The target was profilin, a small actin-binding protein, with the sequence MSWQSYVDDQLVSSGQVDGAAIIGVDDGSIWATSHTDGFQIRQGEGSGAVELFKHPEDVFNRGITLNGMKYMGIKGDERSIYAKKGATGVALVKTNQTILIAHYNEKMLPGNAAVVTERLGDYLLENGY

The starting binder was a 63-residue minibinder with the sequence SDEEAEYYLRRIELFFPEMAAFRARRRAAGEASSEPPYDDEEDRQYRALAKALNEFIEFLDRQ

Computed backbone of the complex, before any changes:
């Protein structure tokens, strides 16, 4: 299964998120993206996410910027960061080689969005990624 | 209140060590131990995470 198919088939097709991306943990380069209008990872945002995972507690004070939008953290540790902006939000899940990023809109449940992202993260970790 | 926020956060945070412990037990038991209790436990853990986060967000929205 390709990196793009993880985004399309496991994340977006679940109906629990409306946008998603996978970035590399070394430099935040985009390995796959859903190309969702209203959720696009902008220049510098991938490396910003990588840096945030080095000090995940910073998400509570600084938030995380994705698609030019600032999401304020509600949970952050070395494995996962959840952040929200009003009725929308993001879940970021770090594996050995990647950071999975998923966005949910106001018609979606945050917990369900987090679970589909965590399931894919667990799968990648089990397979050495 | 701060105590209520901490309660919700702890429920969310419990998912990670409990899932790790479950996976460690499954590995120690070997693949032949993929009986319904192991499959049911994994599903229960993910459902608990979703519930905890949904409830935390609802709590935050009420503040």
């Amino acid at each position: 299964m390709s990196w793009q198919s993880y985004v399309d088939d496991q994340l977006v097709s679940s109906g629990q998120v409306d946008g998603a991306a996978i970035i590399g943990v070394d430099d935040g380069s985009i390995w796959a993206t859903s190309h969702t209008d209203g959720f696009q990872i902008r220049q510098g945002e991938g490396s910003g996410a990588v840096e945030l995972f080095k000090h995940p507690e910073d998400v509570f004070n600084r938030g995380i910027t994705l698609n030019g939008m600032k999401y304020m953290g509600i949970k952050g540790d070395e494995r996962s960061i959840y952040a929200k902006k009003g009725a929308t939000g993001v879940a970021l899940v770090k594996t050995n080689q990647t950071i999975l990023i998923a966005h949910y809109n106001e018609k979606m449940l945050p917990g369900n969005a987090a679970v589909v992202t965590e399931r894919l993260g667990d799968y990648l970790l089990e397979n050495g990624y | 209140s701060d105590e209520e926020a901490e309660y919700y956060l702890r429920r969310i945070e419990l998912f990670f060590p409990e899932m790790a412990a479950f996976r460690a037990r499954r590995r120690a038991a070997g693949e032949a131990s993929s009986e319904p209790p192991y499959d049911d436990e994994e599903d229960r853990q993910y459902r608990a995470l979703a519930k905890a986060l949904n409830e935390f967000i609802e709590f935050l929205d009420r503040q």

The site spanned strand, loop and helical residues of profilin. From the binder's first helix, I12 and F16 lay against target K75, while R23 and R26 paired with acidic target residues among D122 and E126. The binder's second helix ran from target R119 and V115, past G111 and P110, to I74 and K84, and a loop joined the two helices. Every structure and outcome described here was computed, and none was measured. Each candidate was made from, and compared with, the best design so far, termed the parent.

The first candidate carried N54L in the binder's second helix, where the asparagine had formed a hydrogen bond with the backbone of target G111. Against the parent, it likely lost on binding by a wide margin. No reliable bound arrangement emerged. Leucine cannot form side-chain hydrogen bonds, so it probably left that backbone group without a partner.

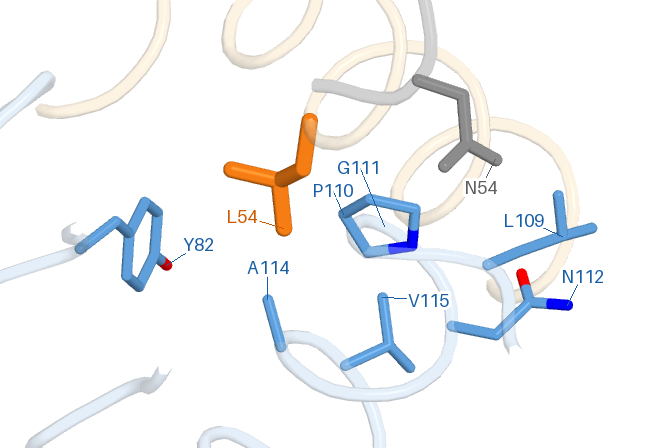
N54L laid onto the parent's pose near target P110, G111 and N112, with the old side chain gray, the new one orange and target residues blue. The close-ups each come from a single predicted structure, whose polar contacts are dashed; the description keeps to bonds found in a majority of the models.

One turn along, I57V shortened a side chain that had rested on target I74 and P110. This variant was expected to bind more tightly than the parent. Valine kept P110 and met K84 in place of I74, suggesting that the smaller branched residue fitted the space more comfortably. It became the parent.

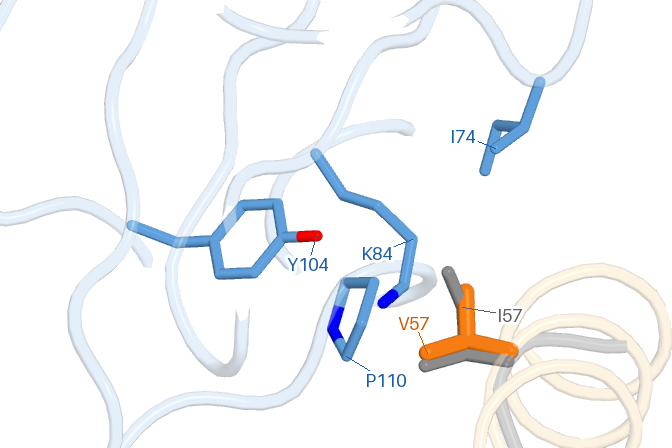
I57V beside target I74, K84 and P110.

The next candidate combined D43E, Y46E, L49K and F56D. Binder D43 had paired with target R119, Y46 had touched V115, E118, R119 and D122, L49 had lain on V115 and E118, and F56 on I74. Predicted binding was greatly diminished, and the complex could not be modelled with confidence. Placing charges against nonpolar surface was a plausible cause, although no single change could be blamed.

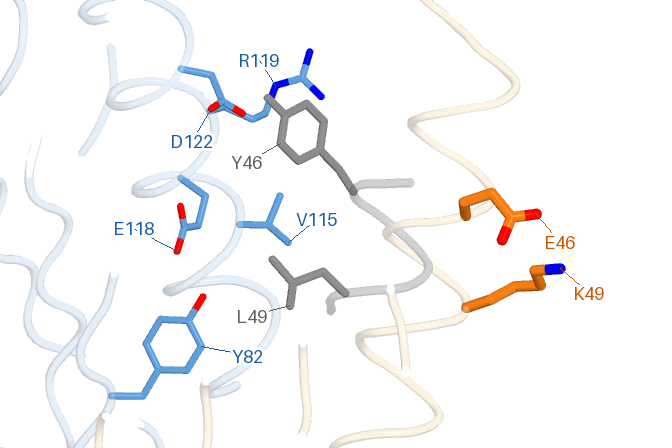
Y46E and L49K laid onto the parent's pose near target V115, E118, R119 and D122.

Another candidate altered the same residues at 46, 49 and 56 through Y46R, L49S and F56L, and added L9S, where the first-helix leucine had touched target K75. Together these changes were predicted to reduce affinity severely. The binder's placement was again uncertain, perhaps because so much nonpolar and aromatic surface had been removed at once.

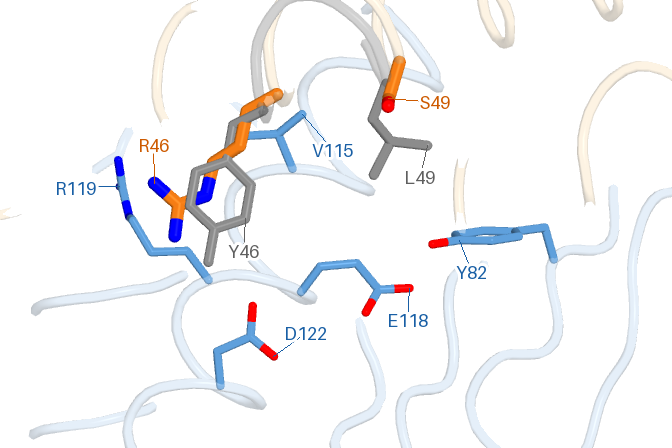
Y46R and L49S near target Y82, V115, E118 and R119.

Y46R was then made alone, replacing a tyrosine that had lain across target V115, E118 and R119 and hydrogen-bonded to D122. Predicted recognition of profilin was much poorer. Arginine retained V115 and R119 and formed a salt bridge with D122, but the bridges from binder R23 to D122 and from binder D43 to R119 disappeared. The added charge seemed to disrupt existing pairings.

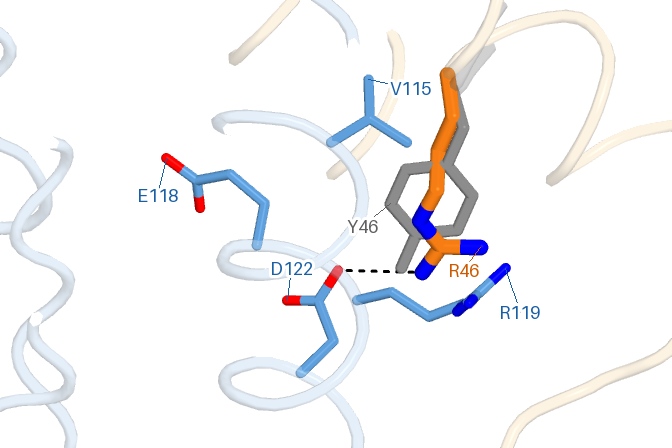
Y46R among target V115, E118, R119 and D122.

In the first helix, F16H replaced a ring that had rested against target K75, R79 and E118. The prediction was that it might leave the binder about as potent as the parent. Histidine stayed against R79 and hydrogen-bonded to E118, which binder F15 now also touched. A smaller, more polar ring thus appeared acceptable among these charged side chains, but the parent was kept.

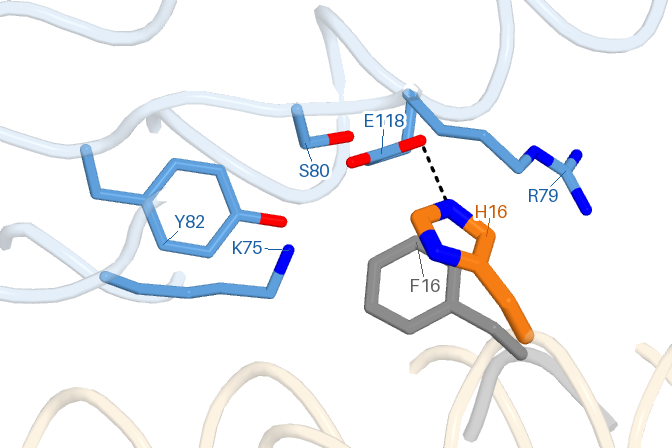
F16H near target K75, R79 and E118.

F15K, M19E, L53I and F59W came together. Binder F15 and M19 had only grazed target D122, L53 had sat on Y82, P110 and G111, and F59 had made no lasting contact. This candidate likely bound far less well than the parent. E19 brought a negative charge close to D122, I53 missed P110, and binder F16 lost R79. Charge repulsion may have contributed, but the effects could not be separated.

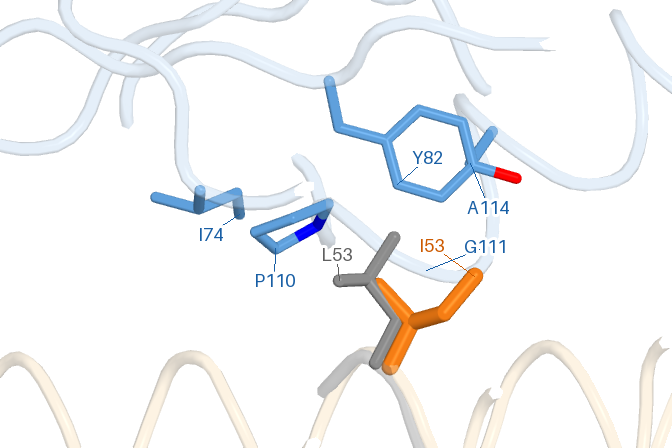
L53I near target Y82, P110 and G111.

N54D exchanged the amide bonded to the backbone of target G111 for a carboxylate. The variant was expected to bind about as well as the parent and was not adopted. The hydrogen bond survived. Read alongside N54L, this suggested that the position needed a short side chain able to accept a hydrogen bond, whether neutral or charged.

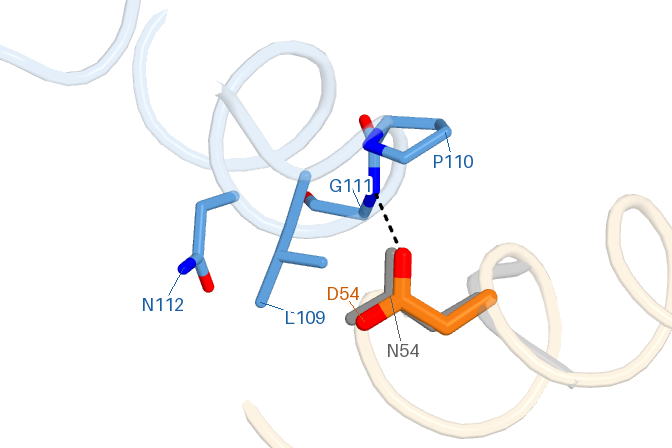
N54D beside target P110, G111 and N112.

S33Q, S34G and P36M altered binder loop residues that had no stable hold on profilin, and were accompanied by L53I at the contact with target Y82, P110 and G111. Computed binding was enhanced. The new loop residues still made no lasting contact, and I53 kept the leucine's partners. Binder A50 gained V115, while Y46 and L49 lost E118. These shifts did not clearly explain the gain, but all four changes were carried forward. Isoleucine at 53 was evidently tolerable, despite the outcome of its earlier combination.

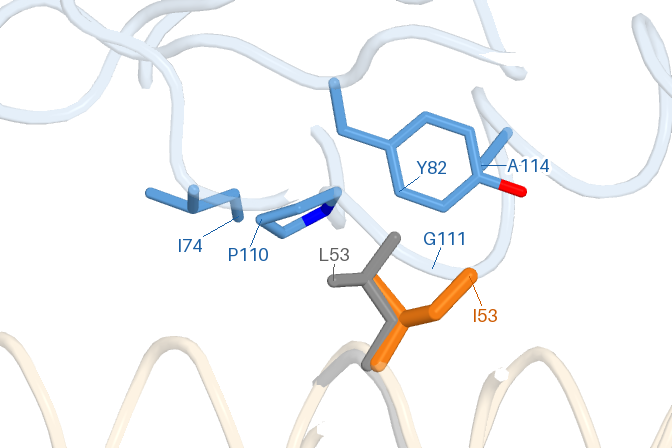
L53I beside target I74, Y82, P110 and G111.

E35K and D39T removed two acidic loop side chains, neither of which had steadily touched the target. The pair was predicted to enhance affinity. K35 merely brushed target Y123 and T39 stayed clear, but their neighbours engaged: the backbone of binder G34 hydrogen-bonded to N127, and binder Y38 lay against R119 and bonded to its backbone. Binder E42 was also no longer close to the like charge of target E126. A less acidic loop may have settled more readily beside this acidic helix. Both changes entered the parent.

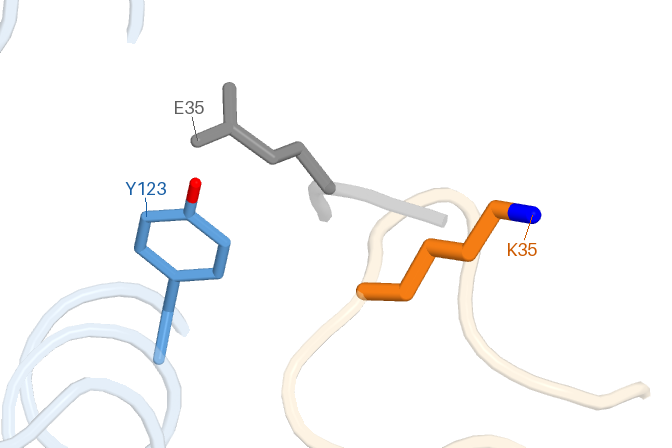
E35K near target Y123.

Y46R was made in this new parent, where the tyrosine touched target V115 and R119 and bonded to D122. Modelled recognition of the target was poorer. Arginine formed a salt bridge with D122 but left V115, and the bridge between binder D43 and target R119 was again lost. In both backgrounds, a new ion pair seemed an inadequate substitute for the ring and the pairings around it.

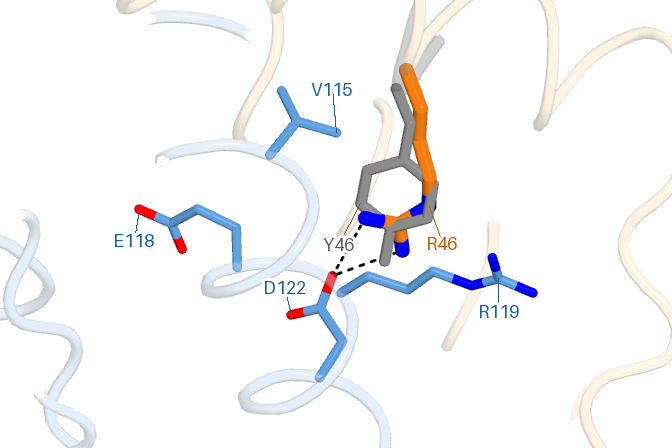
Y46R near target V115, R119 and D122.

The following candidate carried F16V, M36D, L49G and A50S. In the parent, F16 touched target K75, R79 and E118, M36 now rested on Y123, L49 on V115, and A50 on G111 and V115. The set was predicted to render the binder far less potent. V16 kept only R79, D36 lost its contact, and G49 scarcely reached V115. S50 bonded to the backbone of G111, but the loop's hydrogen bonds to N127 and R119 vanished. The combined loss of nonpolar contact probably outweighed the new bond.

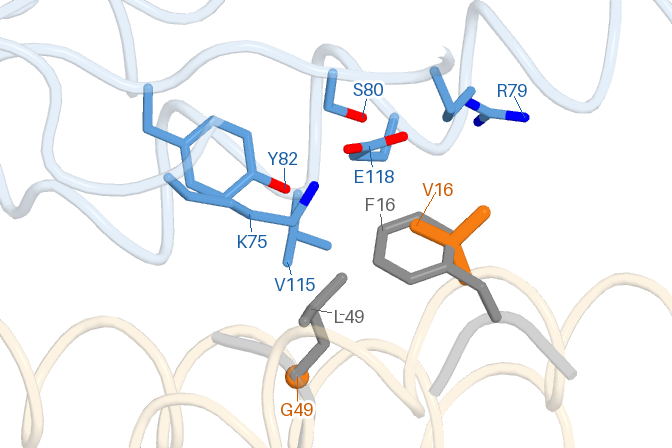
F16V and L49G near target K75, R79, V115 and E118.

F16L removed the ring from target K75, R79 and E118, while P37V replaced a loop proline with no persistent contact. Against the parent, the pair likely lost heavily on binding. L16 only skimmed K75, and V37 found no partner. Binder D43 also lost R119 and I53 lost P110, suggesting a disturbance across the interface that could not yet be assigned to either change.

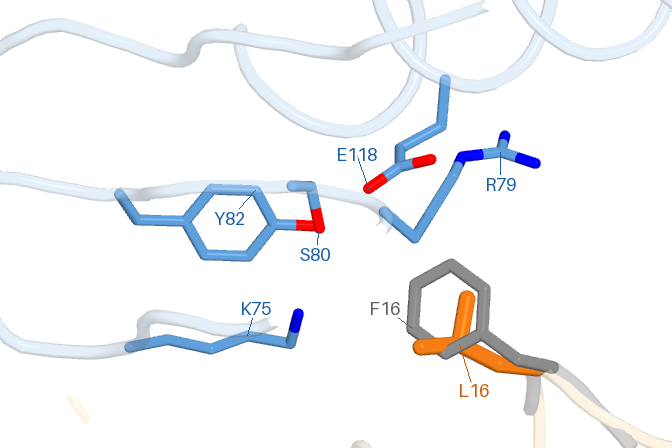
F16L near target K75, R79 and E118.

F16L was also combined with Y46R, replacing both the ring beside target K75, R79 and E118 and the tyrosine on V115, R119 and D122. This variant was expected to bind much less tightly. Leucine retained K75 and E118, and arginine paired with D122, but binder R23 lost its bridge to D122 and the loop lost hydrogen bonds to N127 and Y123. Keeping many local contacts apparently did not preserve the wider fit.

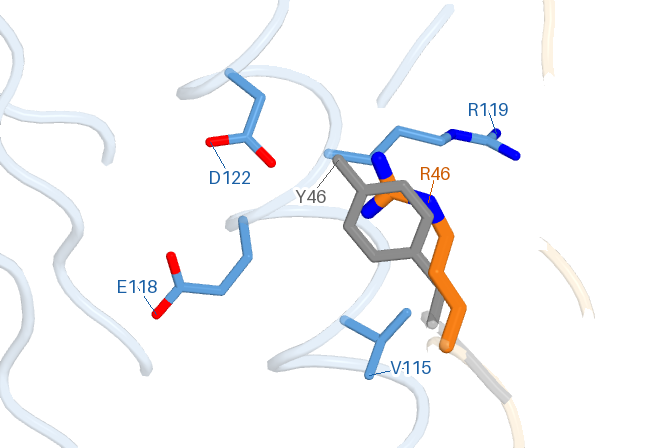
Y46R against target V115, R119 and D122.

F16L was then made by itself, at the same contact with target K75, R79 and E118. Predicted binding was sharply diminished. Leucine made only glancing contact with K75 and D77, binder Y38 lost its bonds to the backbone of R119 and Y123, and I53 lost P110. Since histidine had been tolerated in an earlier parent, the position probably needed a flat ring more than hydrophobicity alone. This change could have sufficed to explain the two preceding losses.

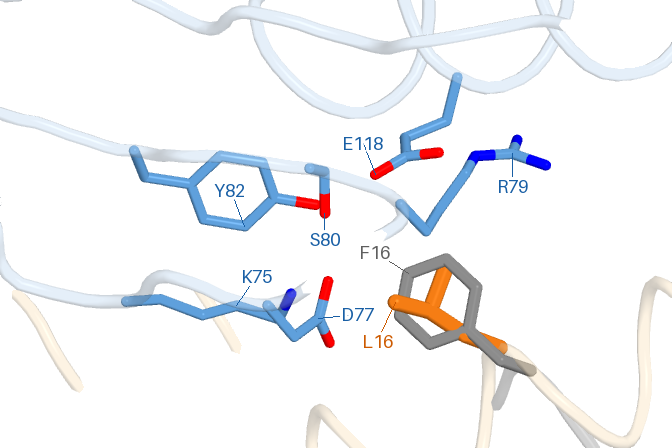
F16L near target K75, D77, R79 and E118.

F16L was next paired with Y46Q, which put an amide in place of the tyrosine touching target V115, R119 and D122. The combination was predicted to reduce affinity greatly. L16 held only K75, while Q46 lay against and hydrogen-bonded to R119 but lacked V115 and D122. Several loop contacts were lost as well. Because F16L was damaging alone, the effect of glutamine remained unclear.

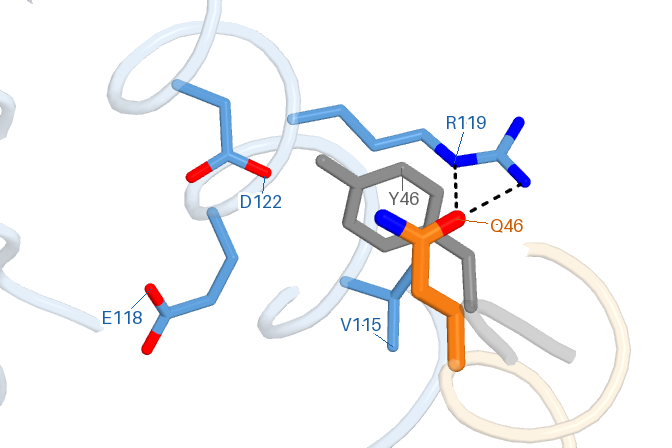
Y46Q near target V115, R119 and D122.

A21E added a charge at a first-helix position that had no sustained contact with profilin. Computed recognition of the target was essentially intact. The glutamate likewise stayed away from the target, which probably explained its neutrality, and the parent was retained.

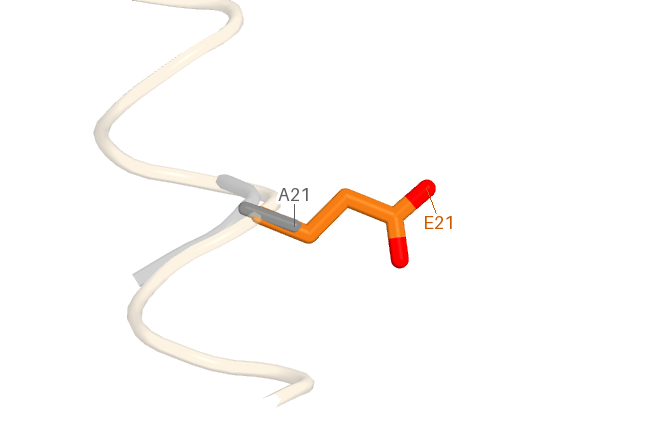
A21E, with no target residue close enough to be drawn.

E13A, K35L, D43E and L49F were made together. Binder E13 had grazed target K75, K35 had brushed Y123, D43 had paired with R119, and L49 had rested on V115. These changes were predicted to make the binder far less potent. L35 settled on Y123 and F49 spread over Y82, V115 and E118, but A13 and E43 made no lasting contact and binder Y38 lost its bond to Y123. The broken salt bridge may have mattered, although it was not isolated, and the extra packing did not rescue the design.

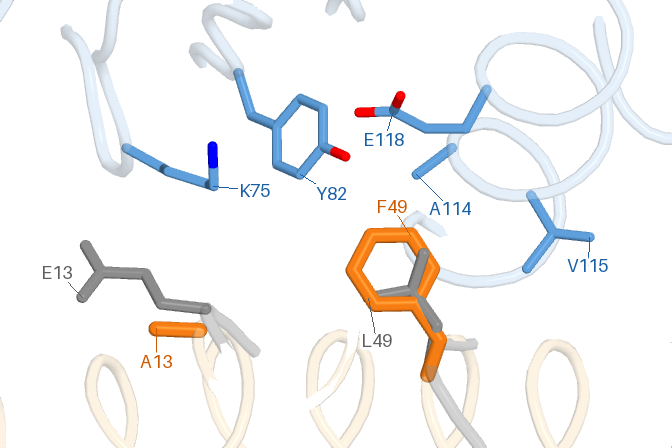
L49F and E13A near target K75, Y82, V115 and E118.

The best design overall therefore carried S33Q, S34G, E35K, P36M, D39T, L53I and I57V. It was predicted to bind far better than the starting binder, with a confidently modelled interface, and had the sequence SDEEAEYYLRRIELFFPEMAAFRARRRAAGEAQGKMPYTDEEDRQYRALAKAINEFVEFLDRQ

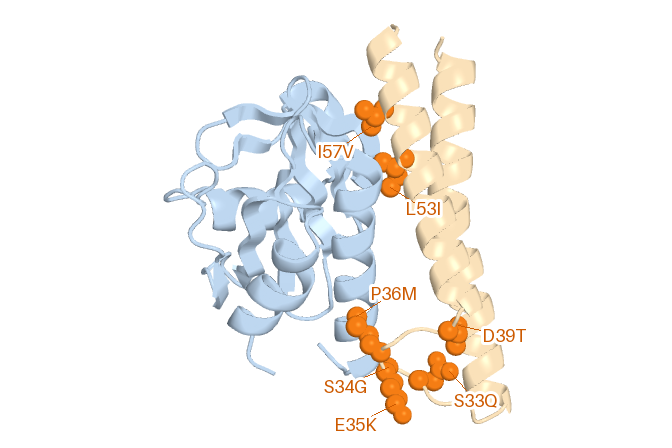
The final complex, with profilin pale blue, the binder pale orange and side chains that differ from the start as orange spheres.

Taken together, the predictions favored a ring at binder position 16, either phenylalanine or histidine, beside target R79 and E118. They favored tyrosine at 46, packed on V115 and R119 and bonded to D122, and asparagine or aspartate at 54 for the backbone of G111. The second helix presented a nonpolar face of L49, A50, I53, F56, V57 and L60 to the surface running from target V115 to I74, with valine preferred to isoleucine at 57. Salt bridges from binder R23 to D122 and E126, D43 to R119, and D61 to K84 flanked this face, although none was tested alone. The predictions also favored a less acidic loop, with G34, M36 and Y38 lying along the target helix from R119 to N127. They disfavored leucine at 16 or 54 and arginine at 46 and, on the weaker evidence of combined changes, charged or very small replacements on the nonpolar face and added acidic residues near target D122.